The target is a RidA family protein from Enterobacterales.

Target sequence: MKKIIKSDRLAEPVGPFSAGTGFERLIFASGQVGQLPESGQLAGDDLESQARQALKNLLAVIEAGGGNRDTVLKVNCWRLTMNDFAAFNAIYKEFFDNEGFPARTCIAAAELPLGAKVEVEAIAHRMN

Starting binder sequence: GLTLSIVEREDGTVDARLSTTPPDSKKEAENIKAVKAEVKALGIKIKKIKTKDQLLKVIEILEKYYGKENIELVFHDEDEDEGETNYVYRMKN

Computed backbone of the complex, before any changes:
Amino acid sequence: MKKIIKSDRLAEPVGPFSAGTGFERLIFASGQVGQLPESGQLAGDDLESQARQALKNLLAVIEAGGGNRDTVLKVNCWRLTMNDFAAFNAIYKEFFDNEGFPARTCIAAAELPLGAKVEVEAIAHRMN
Amino acid sequence: GLTLSIVEREDGTVDARLSTTPPDSKKEAENIKAVKAEVKALGIKIKKIKTKDQLLKVIEILEKYYGKENIELVFHDEDEDEGETNYVYRMKN
């Protein structure tokens, strides 16, 4: 049976979607932008502030679904430009460089919600 | 960030681990470092907490640095088919 994943550590969803869903051991986290949980505002205007907050938000969904950073299977990353690839990767490594990186797709998008510079989503599993 | 993930089985055995992410503040960085150091001093691997005795000692360390009120249950699920109960606790700043 599908489970709905919610977390008090996230801004309220802006639209008709759950922060995440679960089925069996699988966790599907909705795309996260760098919104601060308290205000719903982007954490800053720069890529670094937004990427750090987006990754924190993503892991909050995964944790609320019973996983952690080491149980992430796949990450999709969308950015407004590929010109920031090195800066983004440095931040991304801080979150996932532990027991092997998840599979990843990373592309440039024409536009992201709230005018964000980055959005991340993931598929994960619960801890075995 | 610091989380404790626990799988408890019907026979009373456990598997648990601490998982870290970049700290949000200097205070959190100090807490994470101190927890890791104390767990290591007891000979416990943070990624492979394999006994209930080890788990209880890790919980005592977490309570020491964060306080019981700041250890938040963020996931709980009983899986009757697998005979497992899963918990995830997040340490609050």

None of these binders has been made or tested, so every structure and effect on binding here is a computed prediction.

## Candidate 1: Position 3

Q: With the starting binder as the baseline, what does changing its threonine 3 to histidine do?

A: Predicted binding is weaker. Thr3, on the binder's first strand, rests against Glu63 in a target helix. The larger ring may fit poorly there, but the new complex is too uncertain to tell.

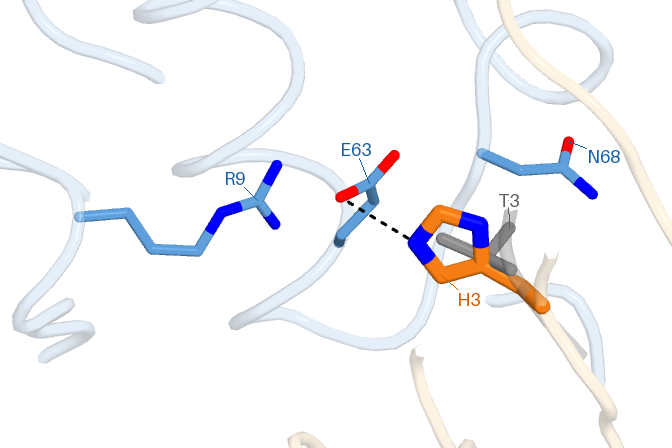
Threonine 3 to histidine near target Arg9, Glu63 and Asn68, with the old side chain gray, the new one orange and target residues blue. Dashes in these pictures mark polar contacts in a single prediction; the discussion ignores those that don't recur across predictions.

## Candidate 2: Position 17

Q: What follows from changing arginine 17 to lysine on the second strand?

A: The candidate ranks worse. Arg17 forms salt bridges with target Asp70 and Glu99 and lies against Met127. Lysine keeps the positive charge, yet the binder cannot be placed reliably, leaving the cause open.

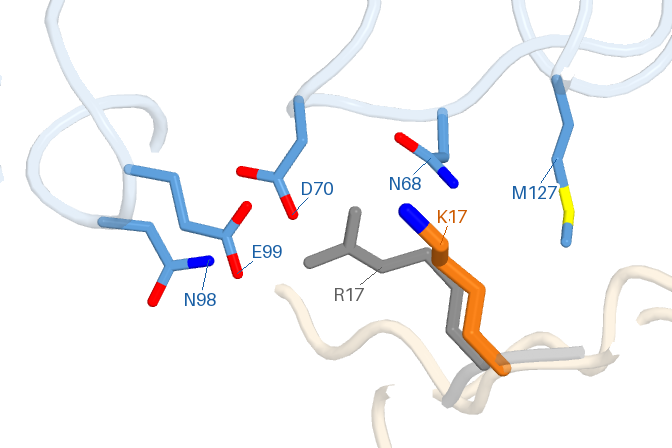
Arginine 17 to lysine near target Asp70, Glu99 and Met127.

## Candidate 3: Positions 3 and 20

Q: How does threonine 3 to histidine fare alongside threonine 20 to glutamate?

A: Predicted affinity is far lower. In the baseline, Thr3 touches target Glu63, and the backbone of second-strand Thr20 hydrogen-bonds to target Arg69. The new arrangement is uncertain. Histidine alone costs less, suggesting that glutamate adds to the harm.

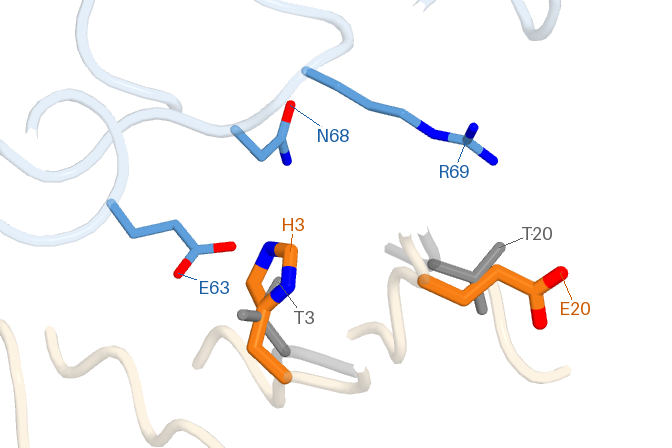
Threonine 3 to histidine and threonine 20 to glutamate near target Glu63, Asn68 and Arg69.

## Candidate 4: Position 77

Q: What about aspartate 77 to histidine on the third strand?

A: This candidate is predicted to bind more tightly and becomes the baseline. Asp77 forms salt bridges with target Lys3 and Arg126, whereas His77 hydrogen-bonds to Lys3 and leans against Arg126. A ring may cover this patch usefully while avoiding the cost of stripping water from a charged group.

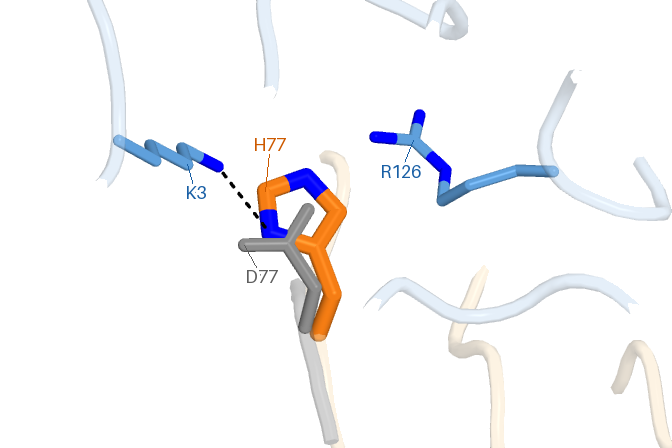
Aspartate 77 to histidine beside target Lys3 and Arg126.

## Candidate 5: Position 90

Q: What is the effect of arginine 90 to proline on the fourth strand?

A: Predicted affinity is lower. Arg90 lies against target Arg9, and proline keeps that contact without the like charge. Binder Thr3 gains a hydrogen bond to target Glu63, while binder Ser5 loses one to target Asn68. Proline lacks a backbone NH and may disturb the sheet.

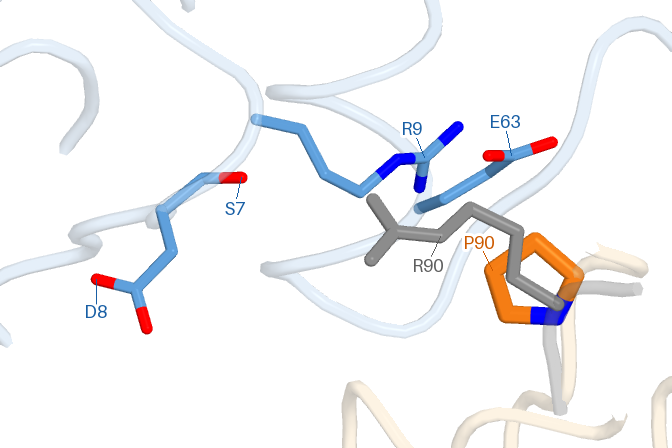
Arginine 90 to proline near target Asp8, Arg9 and Glu63.

## Candidate 6: Position 75

Q: How does the binder respond to phenylalanine 75 to leucine?

A: Predicted binding is much weaker. Phe75, on the third strand, spreads across target Ala64, Gly65, Gly66 and Arg126. Glycines leave backbone exposed, which a flat ring probably covers better than branched leucine, although the leucine complex is too uncertain to confirm this.

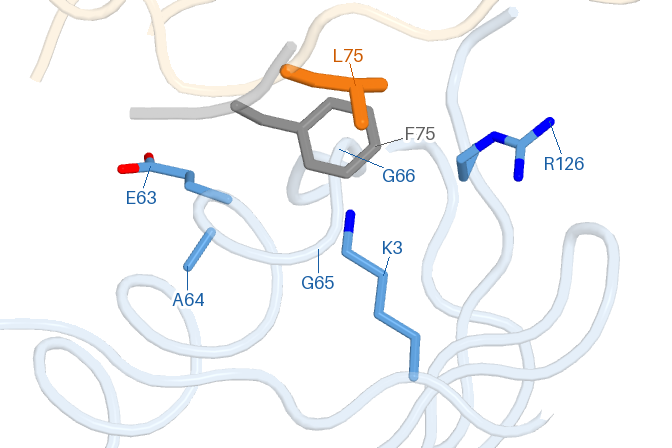
Phenylalanine 75 to leucine beside target Ala64, Gly65, Gly66 and Arg126.

## Candidate 7: Positions 17 and 77

Q: What comes of arginine 17 to serine with histidine 77 to aspartate?

A: The pair ranks worse. Short Ser17 gives up the salt bridge to target Asp70 and only grazes Asn68 and Met127. Asp77 restores salt bridges to target Lys3 and Arg126, but undoes an earlier gain, so serine's share of the loss is unknown.

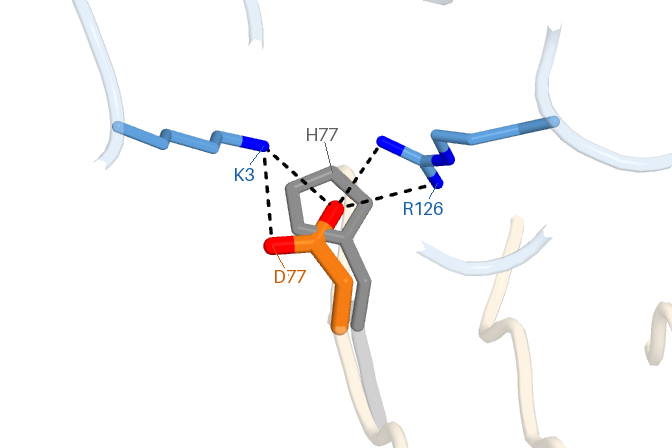
Histidine 77 to aspartate beside target Lys3 and Arg126.

## Candidate 8: Position 22

Q: What does proline 22 to alanine do on the second strand?

A: The binder is predicted to bind more weakly. Pro22 nestles against Glu94 and Phe95 in a target helix. Alanine still touches Phe95, and its free NH allows a backbone hydrogen bond with Glu94. Proline's larger nonpolar surface and rigidity are apparently worth more.

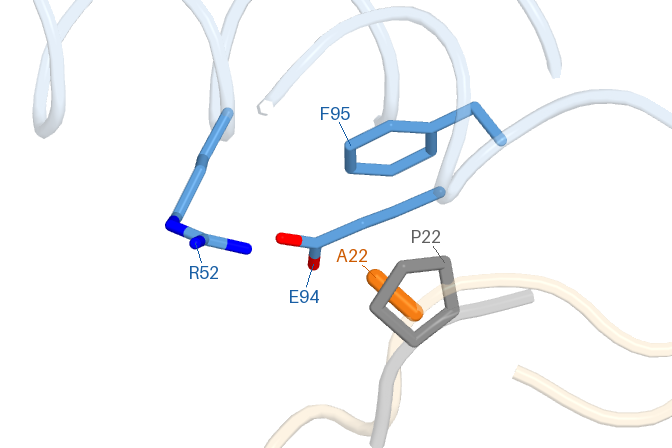
Proline 22 to alanine beside target Glu94 and Phe95.

## Candidate 9: Position 17

Q: What happens with arginine 17 to glutamate?

A: Predicted affinity is higher, and this becomes the baseline. Glu17 keeps the contact with target Met127 and hydrogen-bonds to Asn68, though it now faces a like charge in Asp70. Binder Lys47 takes over the salt bridge to Asp70, while binder Thr20 and Asn86 gain hydrogen bonds to target Arg69 and the Met127 backbone. This reshuffling may outweigh the repulsion and the contacts lost at binder Ser5 and Lys47.

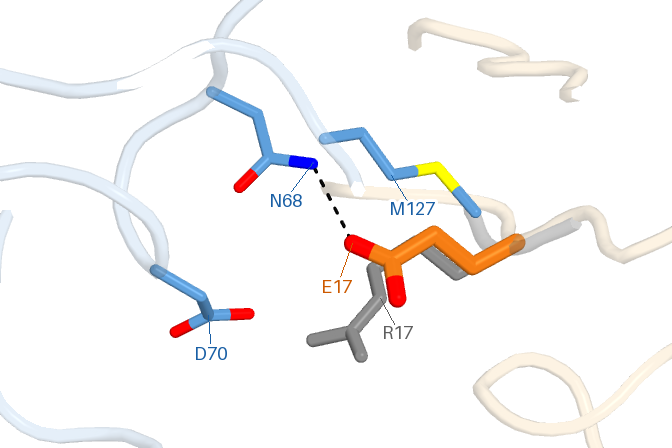
Arginine 17 to glutamate beside target Asn68, Asp70 and Met127.

## Candidate 10: Positions 16 and 17

Q: Where do alanine 16 to leucine and glutamate 17 to aspartate leave the design?

A: It ranks worse. Leu16, like alanine, only brushes target Met127, and Asp17 retains glutamate's contacts. Binder His77 loses its hydrogen bond to target Lys3, but other bonds appear. The contacts explain little, and neither change can be singled out.

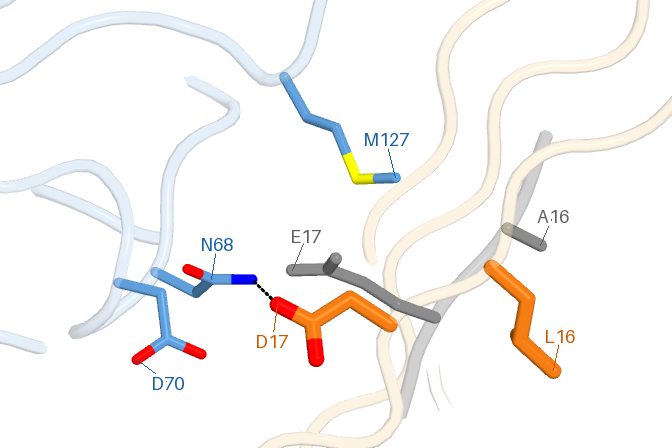
Alanine 16 to leucine and glutamate 17 to aspartate near target Asn68, Asp70 and Met127.

## Candidate 11: Positions 5 and 10

Q: How do serine 5 to asparagine and glutamate 10 to lysine fare together?

A: Predicted binding is stronger, and both enter the baseline. First-strand Ser5 only skims target Asn68 and Met127. Asn5 lies against both, and its amide hydrogen-bonds to Asn68 and the backbone of Gly66 and Gly67. Binder position 10, in a loop, makes no lasting target contact either way. Asparagine looks the likelier contributor, but neither change is tried alone.

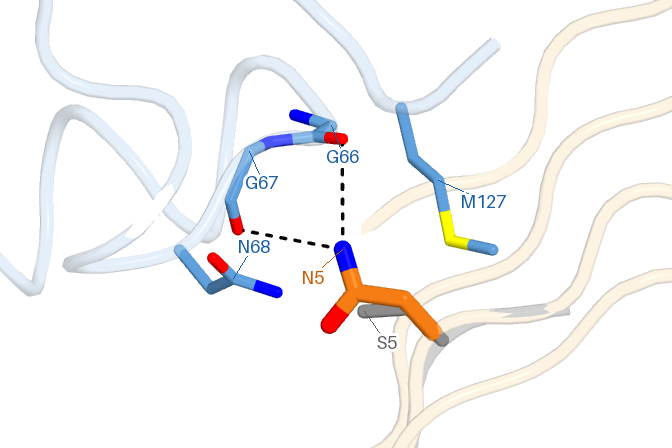
Serine 5 to asparagine beside target Gly66, Gly67, Asn68 and Met127.

## Candidate 12: Position 86

Q: What results from asparagine 86 to aspartate on the fourth strand?

A: Predicted affinity is lower. Asn86 hydrogen-bonds to target Arg126 and the Met127 backbone. Asp86 forms salt bridges with target Arg25 and Arg126 but drops the backbone bond, and binder Asp79 loses its own bridge to Arg126. The two aspartates may be competing for one partner.

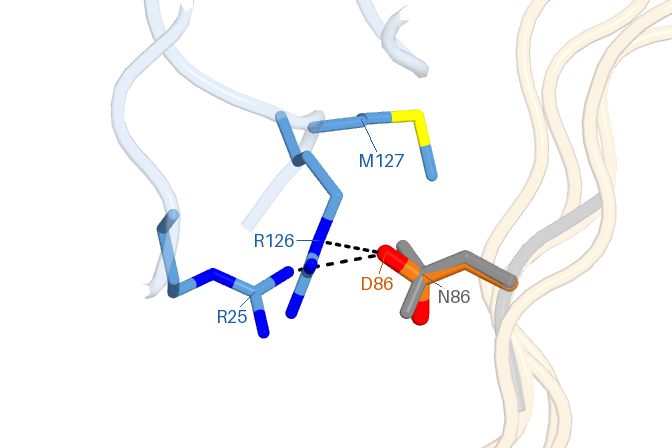
Asparagine 86 to aspartate beside target Arg25, Arg126 and Met127.

## Candidate 13: Position 54

Q: What does glutamine 54 to glutamate do in the second helix?

A: Predicted binding is about the same, and the baseline stays. Neither side chain makes steady contact with the target, which probably explains why the added charge matters so little.

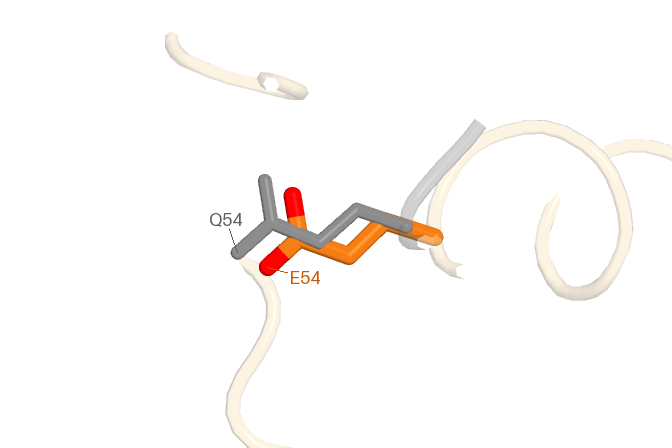
Glutamine 54 to glutamate, with no target residue close enough to draw.

## Candidate 14: Positions 21 and 86

Q: What if threonine 21 to serine accompanies asparagine 86 to aspartate?

A: This candidate is predicted to bind more weakly. Second-strand Thr21 sits against target Leu59 and Phe95, while serine, lacking the methyl group, leaves Phe95 and scarcely reaches Leu59. Asp86 again trades hydrogen bonds for salt bridges. Since it ranks worse by itself, serine's effect is unresolved.

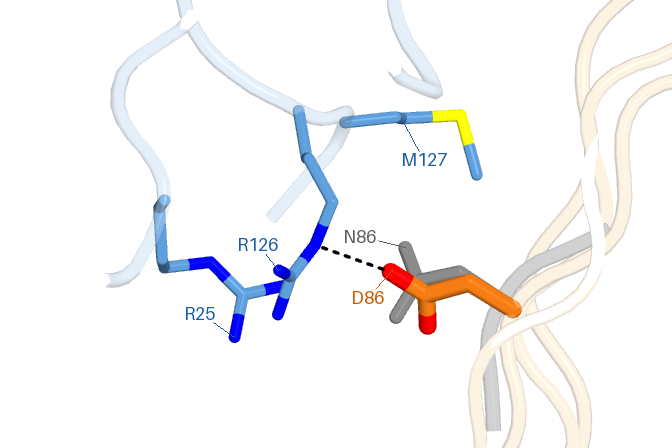
Asparagine 86 to aspartate near target Arg25, Arg126 and Met127.

## Candidate 15: Position 88

Q: How does valine 88 to threonine play out on the fourth strand?

A: It ranks worse. Val88 rests on target Gly66, whereas Thr88 touches Glu63 instead, and binder Asn86 loses its bond to the target's Met127 backbone. The side chains are similar in shape, so this spot seems to prefer a methyl group to a hydroxyl.

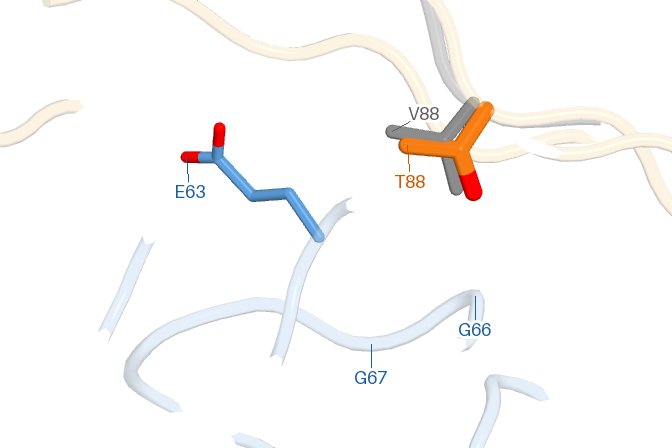
Valine 88 to threonine near target Glu63, Gly66 and Gly67.

## Candidate 16: Position 84

Q: What about glutamate 84 to tyrosine on the same strand?

A: Predicted binding is weaker. Glu84 forms a salt bridge with target Arg25. Tyr84 instead hydrogen-bonds to Arg25 and Arg126 and touches Asn128, but binder Asn5 loses its bonds to target Gly67 and Asn68. The bulky ring may shift the binder, costing more than it gains.

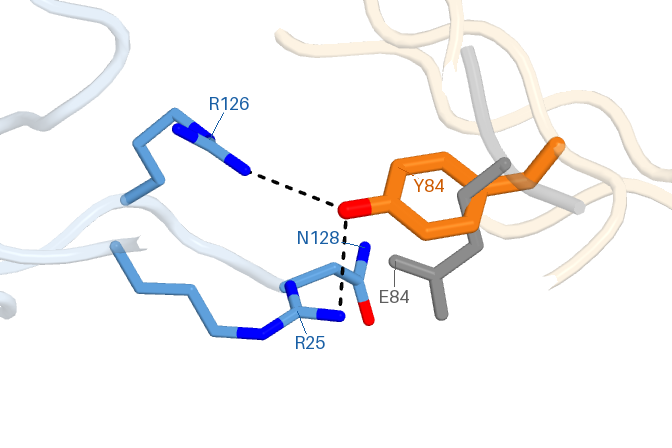
Glutamate 84 to tyrosine beside target Arg25, Arg126 and Asn128.

## Candidate 17: Positions 3 and 88

Q: What follows from threonine 3 to valine with valine 88 to threonine?

A: Predicted affinity is far lower. Val3 still touches target Glu63, but Thr88 makes only glancing contact with Glu63 and Gly66. The drop exceeds that for Thr88 alone, perhaps because valine lacks the hydroxyl with which Thr3 bonds to Glu63 in several candidates.

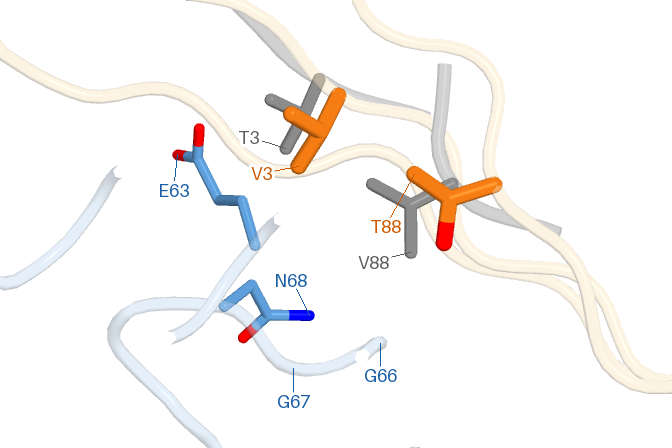
Threonine 3 to valine and valine 88 to threonine near target Glu63, Gly66 and Asn68.

## What this target wants

Candidate 11 is the best overall and ranks far better than the start, with a confidently predicted interface. It carries serine 5 to asparagine, glutamate 10 to lysine, arginine 17 to glutamate and aspartate 77 to histidine.

Final binder sequence: GLTLNIVERKDGTVDAELSTTPPDSKKEAENIKAVKAEVKALGIKIKKIKTKDQLLKVIEILEKYYGKENIELVFHHEDEDEGETNYVYRMKN

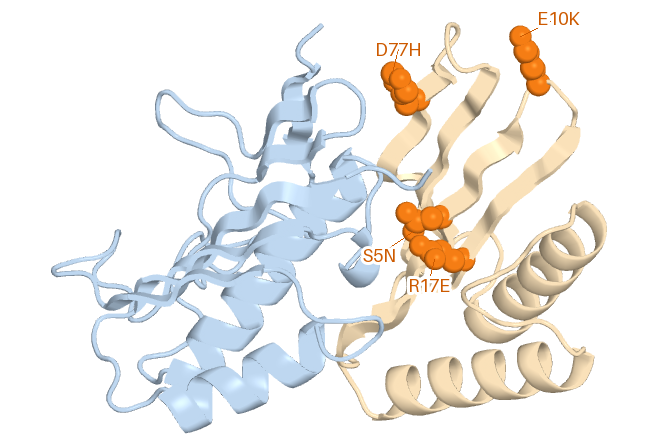
The final complex, with the target pale blue, the binder pale orange and side chains that differ from the start as orange spheres.

The predictions favor a binder whose strands cover the target from Glu63 to Arg69 and from Arg126 to Asn128. Nonpolar cover comes from the flat ring of binder Phe75 and from Val88 over the target's glycines, and from Pro22 and Thr21 against target Phe95.

Among the binder's polar positions, they favor a small hydroxyl-bearing residue at 3 beside target Glu63, glutamate at 17 and probably asparagine at 5 to bond with target Asn68, and Thr20 beside target Arg69. Facing the target's basic patch of Lys3, Arg25 and Arg126, they favor a mixture: histidine at 77, neutral asparagine at 86 and acidic Glu84, alongside the untested Asp79.

They disfavor extra bulk at binder positions 3 and 84, smaller side chains at 22 and 75, a hydroxyl at 88 and proline at 90. They also caution against chasing salt bridges, since aspartate at either 77 or 86 makes them and still lowers predicted affinity.